# Shaping a minibinder against a dirigent protein

Our target was a dirigent protein from Poales, the plant order that includes the grasses. The site combined a stretch of strand with several loops, offering hydrophobic side chains among charged ones.

Target sequence: MASSFHNLIFAFLFLLPHVFAAKNSGESENARLTHLHFYLHDTLSGPRPSAVRVAGLSPKNATATTSLGFGDIVVIDDPLTEGPSISSALVGRAQGFYVHASTEGIALEMVVNLVLLRGEYNGSTLVVVGRNAVLEMTREFAVVGGSGSFRLARGWVVDKTYAVDPKTGDGIFEFDVYVQH

Starting minibinder, 67 residues: LNYLQRLDQVHDESGDELAAIKAKHAGAPEDDPALLADEQALLPRWLEALKQPVKENIEDRAAGRPN

Here is the predicted structure of the unmutated complex.
């Protein structure tokens, strides 16, 4: 009477530990940890800015010597270069925006695509989102996805301030990107 | 001075120091070691200097003081 049901229960219970063991100890898909390194150039000043404030309470023509305040939004299309000089080889672009998201201090919310333009990942993108504690020389924020070679990517960025002009806010930031994809 | 004005003061002071560094090294290439050393020494001092007005703003807000 219950033979068929009994067999299904035994088959299910027999397979369950095997599934957990394979899942826990099993061959993962090739979980590569890829390391990318480049310099991001955020230029607010000059005749060809890569970063433009589009919202907030600061005057429209304000410079970085007029501090950007809580709620200011900056749209970026920043070159990514192999070395810290703007004249070094272009390897990509950082496109998106950041928001001044601290009423008490100075912190940015980053919402950015890293668009790769050279090498084995040419044409792929990484999606970077997170809090940027810009007063620290080194800080970290998340890689939450990507496209092309970086579909389902997860990882992080180590962001180090290389140079900043205090009067203009123009900056060069060294990115070490660690991504599993 | 209010919070944003204190930040602006730090930016202006450190920006003047950067301008003096660039004048000291006028004509040097951007990768000149002496120029880079002076710029690299200024950067952490400027970021550290910004922490004082941030700290004061946090304290003023916690105490309900205007800022």
């Amino acid at each position: 009477m219950a033979s068929s049901f009994h067999n299904l229960i035994f088959a299910f219970l027999f397979l369950l530990p095997h599934v957990f063991a394979a899942k826990n100890s099993g061959e993962s898909e090739n979980a590569r940890l890829t390391h990318l390194h480049f310099y991001l150039h955020d230029t607010l000043s000059g005749p060809r800015p890569s970063a433009v404030r589009v919202a907030g309470l600061s005057p429209k023509n304000a410079t970085a010597t007029t501090s950007l305040g809580f709620g200011d939004i900056v749209v970026i299309d920043d070159p990514l270069t192999e070395g810290p000089s703007i004249s070094s080889a272009l390897v990509g672009r950082a496109q998106g925006f950041y928001v001044h998201a601290s009423t008490e201090g100075i912190a940015l919310e980053m919402v950015v695509n890293l668009v790769l333009l050279r090498g084995e990942y040419n044409g792929s993108t990484l999606v970077v989102v997170g809090r940027n504690a810009v007063l620290e020389m080194t800080r970290e924020f998340a890689v939450v996805g990507g496209s092309g070679s970086f579909r389902l990517a997860r990882g992080w960025v180590v962001d180090k301030t290389y140079a900043v002009d205090p009067k203009t806010g123009d900056g060069i930031f060294e990115f070490d990107v660690y991504v599993q994809h | 001075l209010n919070y944003l004005q204190r930040l602006d003061q730090v930016h202006d002071e450190s920006g003047d120091e950067l301008a003096a560094i660039k004048a000291k090294h006028a004509g040097a290439p951007e990768d000149d070691p002496a120029l880079l050393a002076d710029e690299q020494a200024l950067l952490p001092r400027w970021l550290e200097a910004l922490k004082q007005p941030v700290k004061e703003n946090i304290e003023d807000r916690a105490a309900g003081r205007p800022n």

Let's get our bearings. The binder's first helix ran from the target's S67 and I106 to its D165, P166 and K167. The second helix laid L43, W46, L47 and L50 across a patch that included the target's L135, M137 and V164, then continued to the target loop from T103 to I106.

All the structures and outcomes here came from computational prediction, and none was measured.

## Step 1: H11V and N57H

With H11V and N57H, the target was predicted to be held more weakly. In the first helix, V11 rested against the target's K167, which histidine had only grazed. In the second, N57 had hydrogen-bonded to the backbone of the target's T103 and E104, whereas H57 found no steady partner. Those lost bonds may explain the decline, but the two changes came together. We kept the starting design.

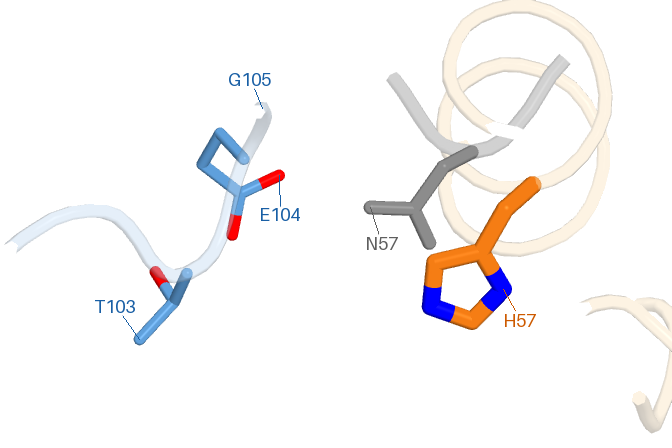
N57H beside target T103, E104 and G105, with the old side chain gray, the new one orange and the target's residues blue. Only one of the repeated predictions is pictured each time, with dashes for its possible hydrogen bonds; the text counts only contacts that most of the models share.

## Step 2: L7F

The L7F variant was predicted to perform about on par with the best design so far. In the first helix, leucine had leaned on the target's I106, and the larger ring reached target L68 as well. Elsewhere, the binder's Y3 and N57 each lost a hydrogen bond, so gains and losses may have cancelled. Leucine stayed.

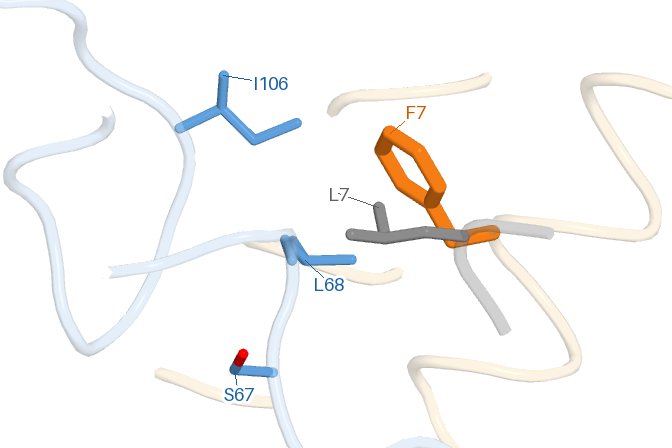
L7F with target S67, L68 and I106.

## Step 3: L4E and G15N

The prediction for L4E with G15N was a large drop in affinity. In the first helix, L4 had brushed the target's S67, and G15 its P166 and K167. Neither replacement made steady contact, and the binder's D16, next to position 15, lost its salt bridge to K167. Perhaps asparagine needed room that glycine had left free, though L4E could also have contributed. Neither was kept.

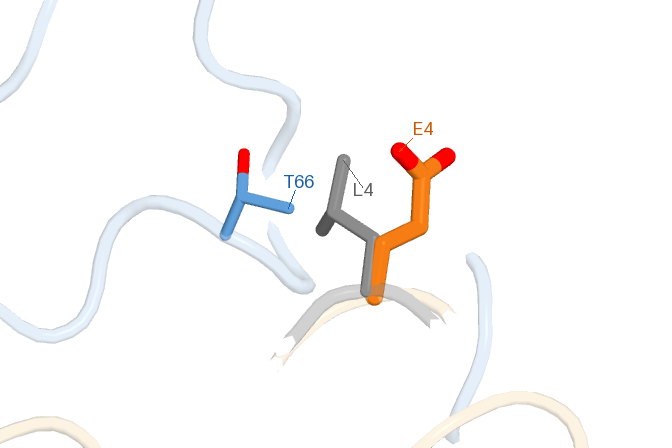
L4E near target T66, with the old binder laid onto the new pose.

## Step 4: L47F and N57L

Adopting L47F and N57L was expected to loosen the hold greatly. This variant could not be placed reliably, so we had only the old contacts to reason from. In the second helix, L47 had nestled against the target's L135 and M137, where a ring might be too bulky. Leucine at 57 could not make asparagine's side-chain hydrogen bonds. Either might have mattered, and both were dropped.

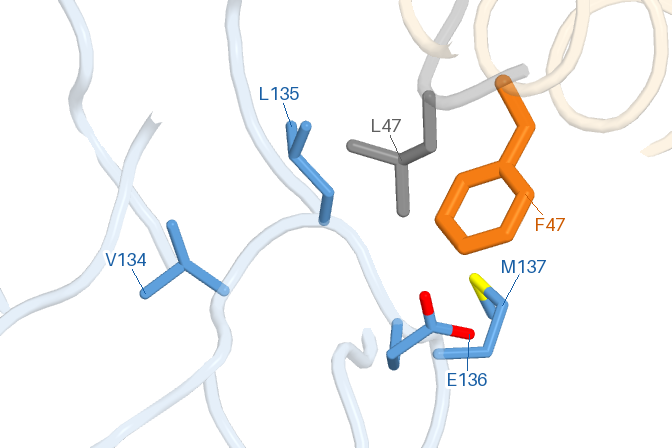
L47F with target V134, L135, E136 and M137, the variant laid onto the earlier design's pose.

## Step 5: R61V

The R61V variant fared worse in the prediction than the best design so far. Late in the second helix, arginine had lain against the target's E104 and formed a salt bridge with it. Valine kept the touch without the charge, and the binder's N57 lost its bond to target T103. Valine branches close to the backbone and suits helices poorly, which may have been the trouble. Arginine stayed.

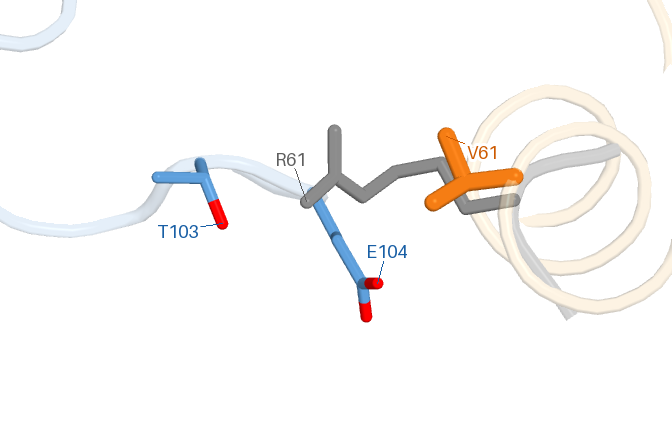
R61V with target T103 and E104.

## Step 6: L43F

L43F came out as a predicted loss of affinity. In the second helix, leucine had sat against the target's M137 and T161. Phenylalanine lay instead along target Y162, A163 and V164. Both side chains are hydrophobic, so the likely issue was shape, with the flat ring unable to take leucine's seat. We kept leucine.

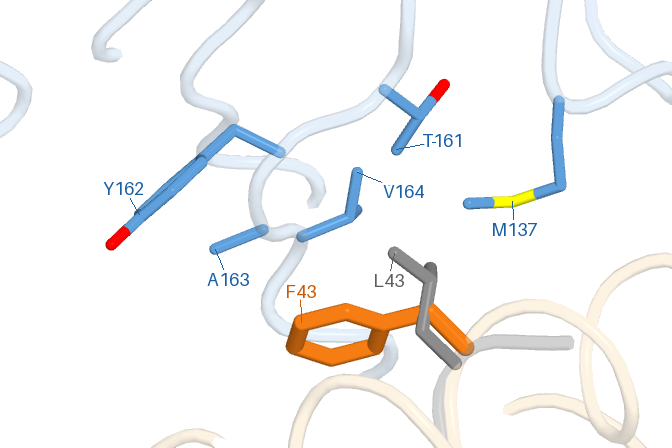
L43F among target M137, T161, Y162, A163 and V164.

## Step 7: L36M and K51E

With L36M and K51E, the modelled grip was far weaker, and no trustworthy binding arrangement emerged. In the second helix, L36 had only skimmed the target's Y162, but K51 had formed a salt bridge with its E136. Glutamate would turn that attraction into repulsion, a plausible cause, although methionine's share was unknown. The pair was discarded.

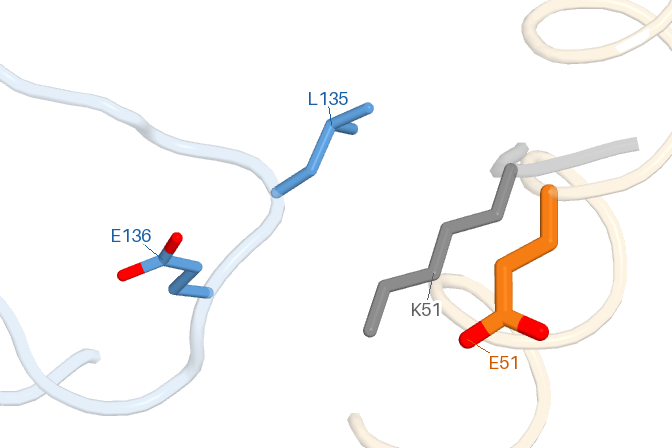
K51E with target L135 and E136.

## Step 8: L18Q

The L18Q variant was computed to perform far worse than the best design so far. Like leucine, glutamine at this first-helix position lay against the target's D165, so the local contact did not explain the drop. Distant contacts made by the binder's Y3, L7 and E30 disappeared. Leucine may have helped seat the helix as a whole, and it stayed.

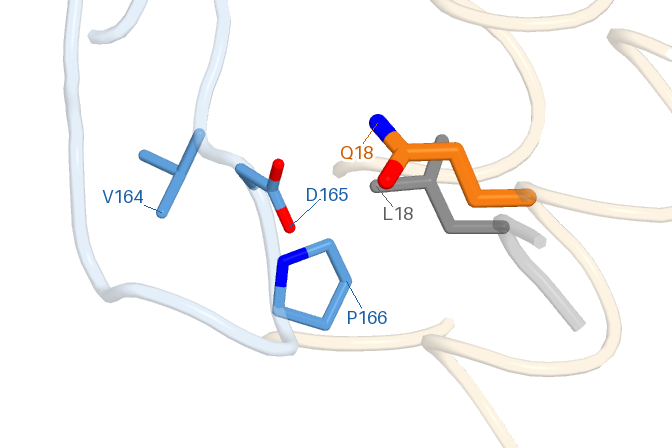
L18Q with target V164, D165 and P166.

## Step 9: Y3E and K22V

Y3E with K22V was marked by a steep fall in predicted affinity, and the variant's placement was uncertain. In the first helix, Y3 had hydrogen-bonded to the backbone of the target's G105, while K22 had no lasting target contact. Trading an aromatic ring for a charge might have hurt, as might putting valine in the helix. Neither went forward.

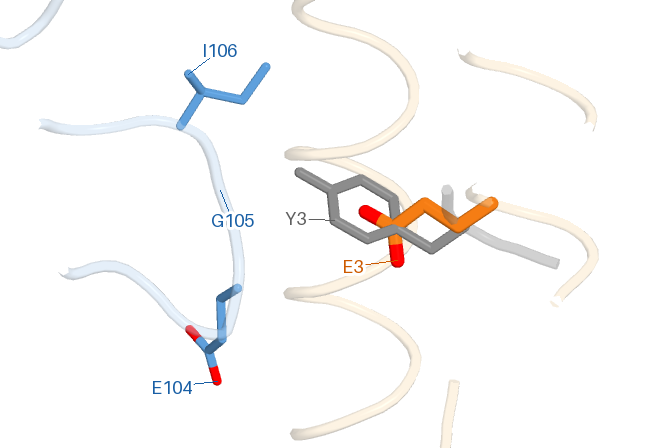
Y3E with target E104, G105 and I106, the variant laid onto the earlier design's pose.

## Step 10: R61A

With R61A, the target was expected to be held about as tightly as before. Alanine still touched the target's E104, though arginine's salt bridge was gone. Think back to valine, which lost the same bridge and did worse. The comparison suggested that the charge was dispensable and that a helix-friendly residue mattered more. With no gain, R61 remained.

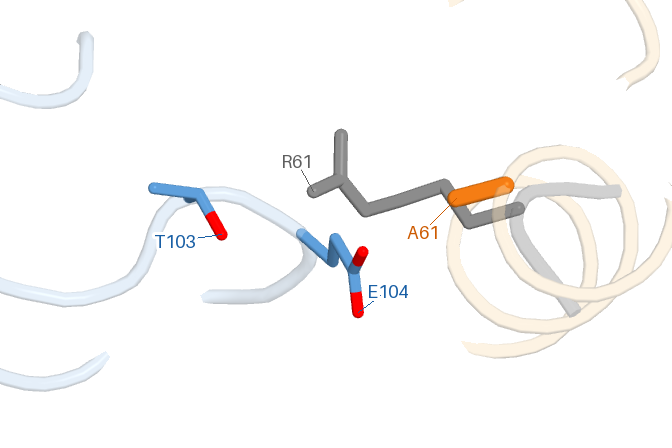
R61A with target T103 and E104.

## Step 11: Q40Y

The Q40Y variant fell far below the best design so far in the prediction, and it settled into no dependable position. In the second helix, glutamine had hydrogen-bonded to the backbone of the target's Y162. A bulky, rigid ring may simply not have fitted so close to that strand. We kept glutamine.

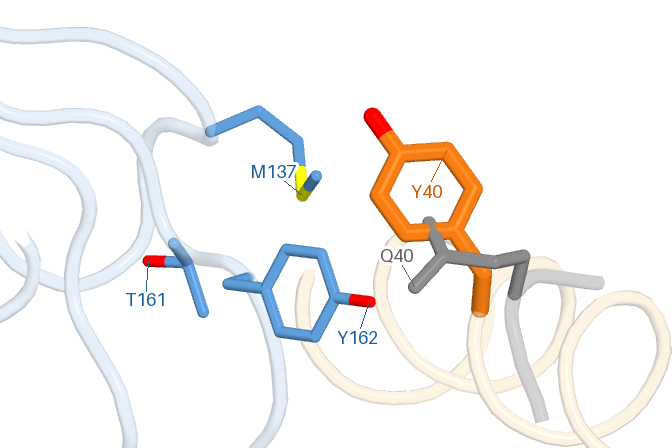
Q40Y with target M137, T161 and Y162, the variant laid onto the earlier design's pose.

## Step 12: D16T and R61P

The computed verdict on D16T with R61P was much lower affinity, with no reliable picture of the complex. The pair removed a salt bridge from each helix, D16's to the target's K167 and R61's to its E104. Alanine had shown that the latter could be spared, so suspicion fell on the former and on proline's tendency to break helices. Both changes were set aside.

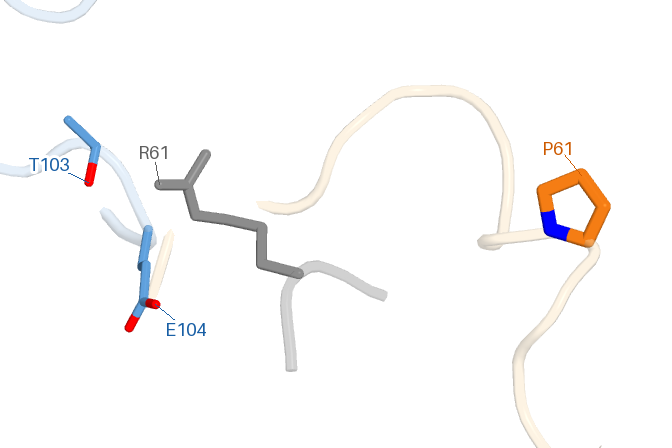
R61P with target T103 and E104, the variant laid onto the earlier design's pose.

## Step 13: Y3E and G15P

Taking on Y3E and G15P was predicted to weaken the hold severely, and the binder shifted on the target. E3 gave up tyrosine's bond to target G105 and lay against target H100, I106 and L108, near the like charge of target D72. P15 made no steady contact, and its neighbours S14 and D16 let go of the target's P166 and K167. Charge repulsion and a distorted first helix were both plausible causes. Neither change was kept.

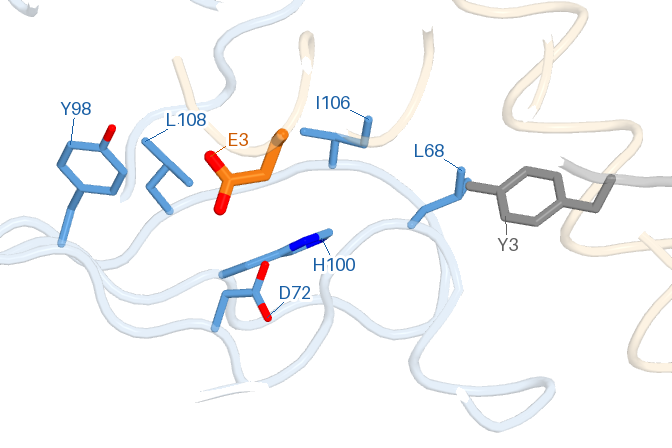
Y3E with target L68, D72, Y98, H100, I106 and L108, the old binder laid onto the new pose.

## Step 14: Y3H and Q40K

The variant with Y3H and Q40K was modelled as far worse than the best design so far, and where it would sit was unclear. Both original residues had bonded to the target's backbone, Y3 at G105 and Q40 at Y162. Histidine has less reach than tyrosine, and lysine cannot accept a hydrogen bond as glutamine can. We could not separate their effects, and both were dropped.

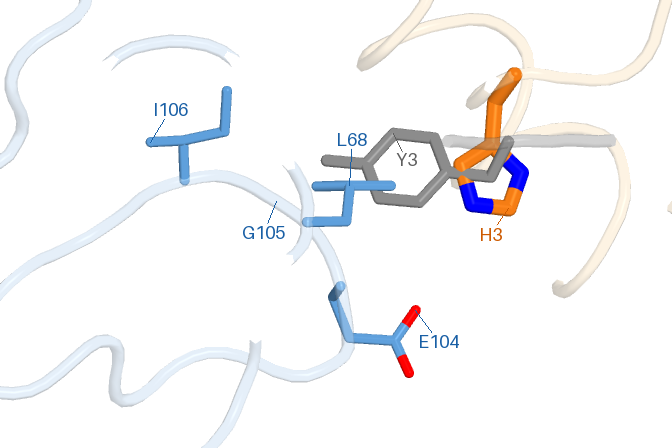
Y3H with target L68, E104, G105 and I106.

## Step 15: G15D

G15D was sharply affinity-reducing in the prediction and gave no convincing placement. Glycine had lain just within reach of the target's P166 and K167. You might expect aspartate to pair with that lysine, but the likelier reading was that a side chain had little room here. This lone change made it more plausible that G15N and G15P had contributed to the earlier drops. Glycine stayed.

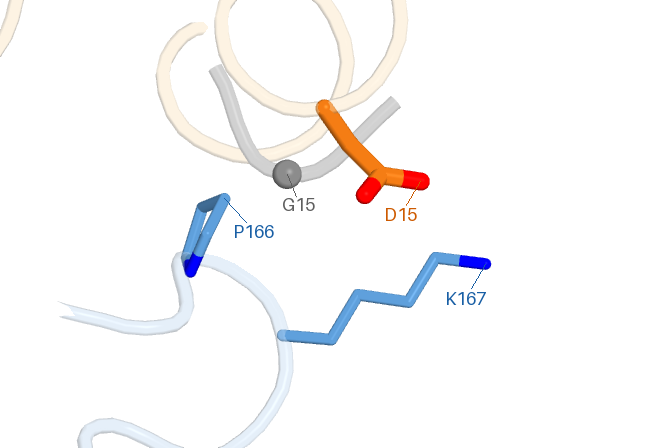
G15D with target P166 and K167.

## Step 16: L4Q

With L4Q, the target was predicted to be held more tightly. Early in the first helix, leucine had grazed the target's S67, while glutamine lightly touched S67, L68 and G69. A neutral polar side chain may have suited that loop better. Still, the contacts did not clearly explain the gain, since the binder's L7 came off target I106 and Q40 lost its bond to target Y162. L4Q was carried forward into the best design so far.

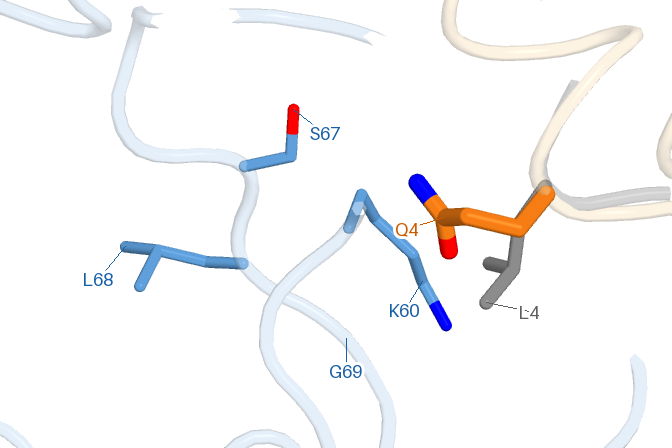
L4Q with target K60, S67, L68 and G69.

## Step 17: H11N and P53A

Adding H11N and P53A gave a variant predicted to outperform the best design so far. In the first helix, N11 settled against the target's P166, which histidine had only brushed. Position 53 made no steady target contact before or after, but replacing proline may have steadied the second helix. The binder's Q4 also gained a hydrogen bond to target S67, and K51 came to rest on target L135. Neither change could be credited alone, and both joined L4Q.

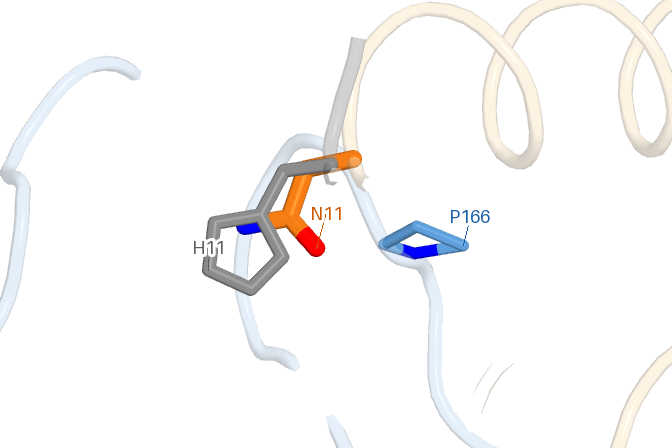
H11N with target P166.

## Step 18: N11Y and D16E

For N11Y with D16E, the forecast was a large loss of affinity. Tyrosine only skimmed the target's P166, where asparagine had sat closely. E16 kept aspartate's charge but lost the salt bridge to target K167. This part of the first helix seemed to prefer shorter side chains, though we could not tell which change cost more. Neither was adopted.

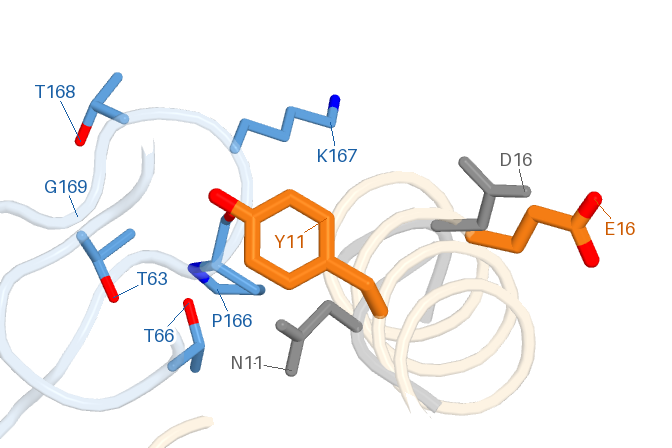
N11Y and D16E with target T63, T66, P166, K167, T168 and G169.

## The final design and what the target wants

The best design overall carried L4Q, H11N and P53A. It was predicted to be far better than the start, and its interface was modelled with confidence.

Final sequence: LNYQQRLDQVNDESGDELAAIKAKHAGAPEDDPALLADEQALLPRWLEALKQAVKENIEDRAAGRPN

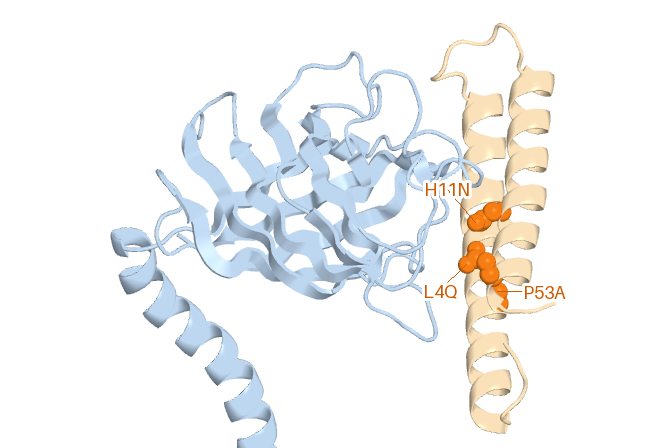
The whole final complex, with the target pale blue, the binder pale orange and the side chains that differ from the start as orange spheres.

So what should you take away? The predictions favored a hydrophobic face on the second helix, with L43, W46, L47 and L50 covering the target's L135, M137, T161, V164 and P166. Complementary charges flanked it, the binder's D16 meeting target K167 and its K51 meeting target E136. Farther along, the binder's V54, N57, I58 and R61 met the target's E104 and G105, with N57 bonding to the backbone. Alanine served about as well as arginine at 61.

On the first helix, the favored design had glutamine at 4 for the target's S67, a hydrophobic residue at 7 for its I106, compact N11 and S14 for its P166, glycine at 15 and leucine at 18.

Single changes argued against aromatic rings at binder positions 40 and 43, aspartate at 15, glutamine at 18 and valine at 61. Paired changes cautioned, less directly, against replacing Y3, D16, L47 or N57, reversing the charge at 51, or putting proline in either helix. Overall, the predictions favored unbroken helices whose side chains matched the site in size and charge.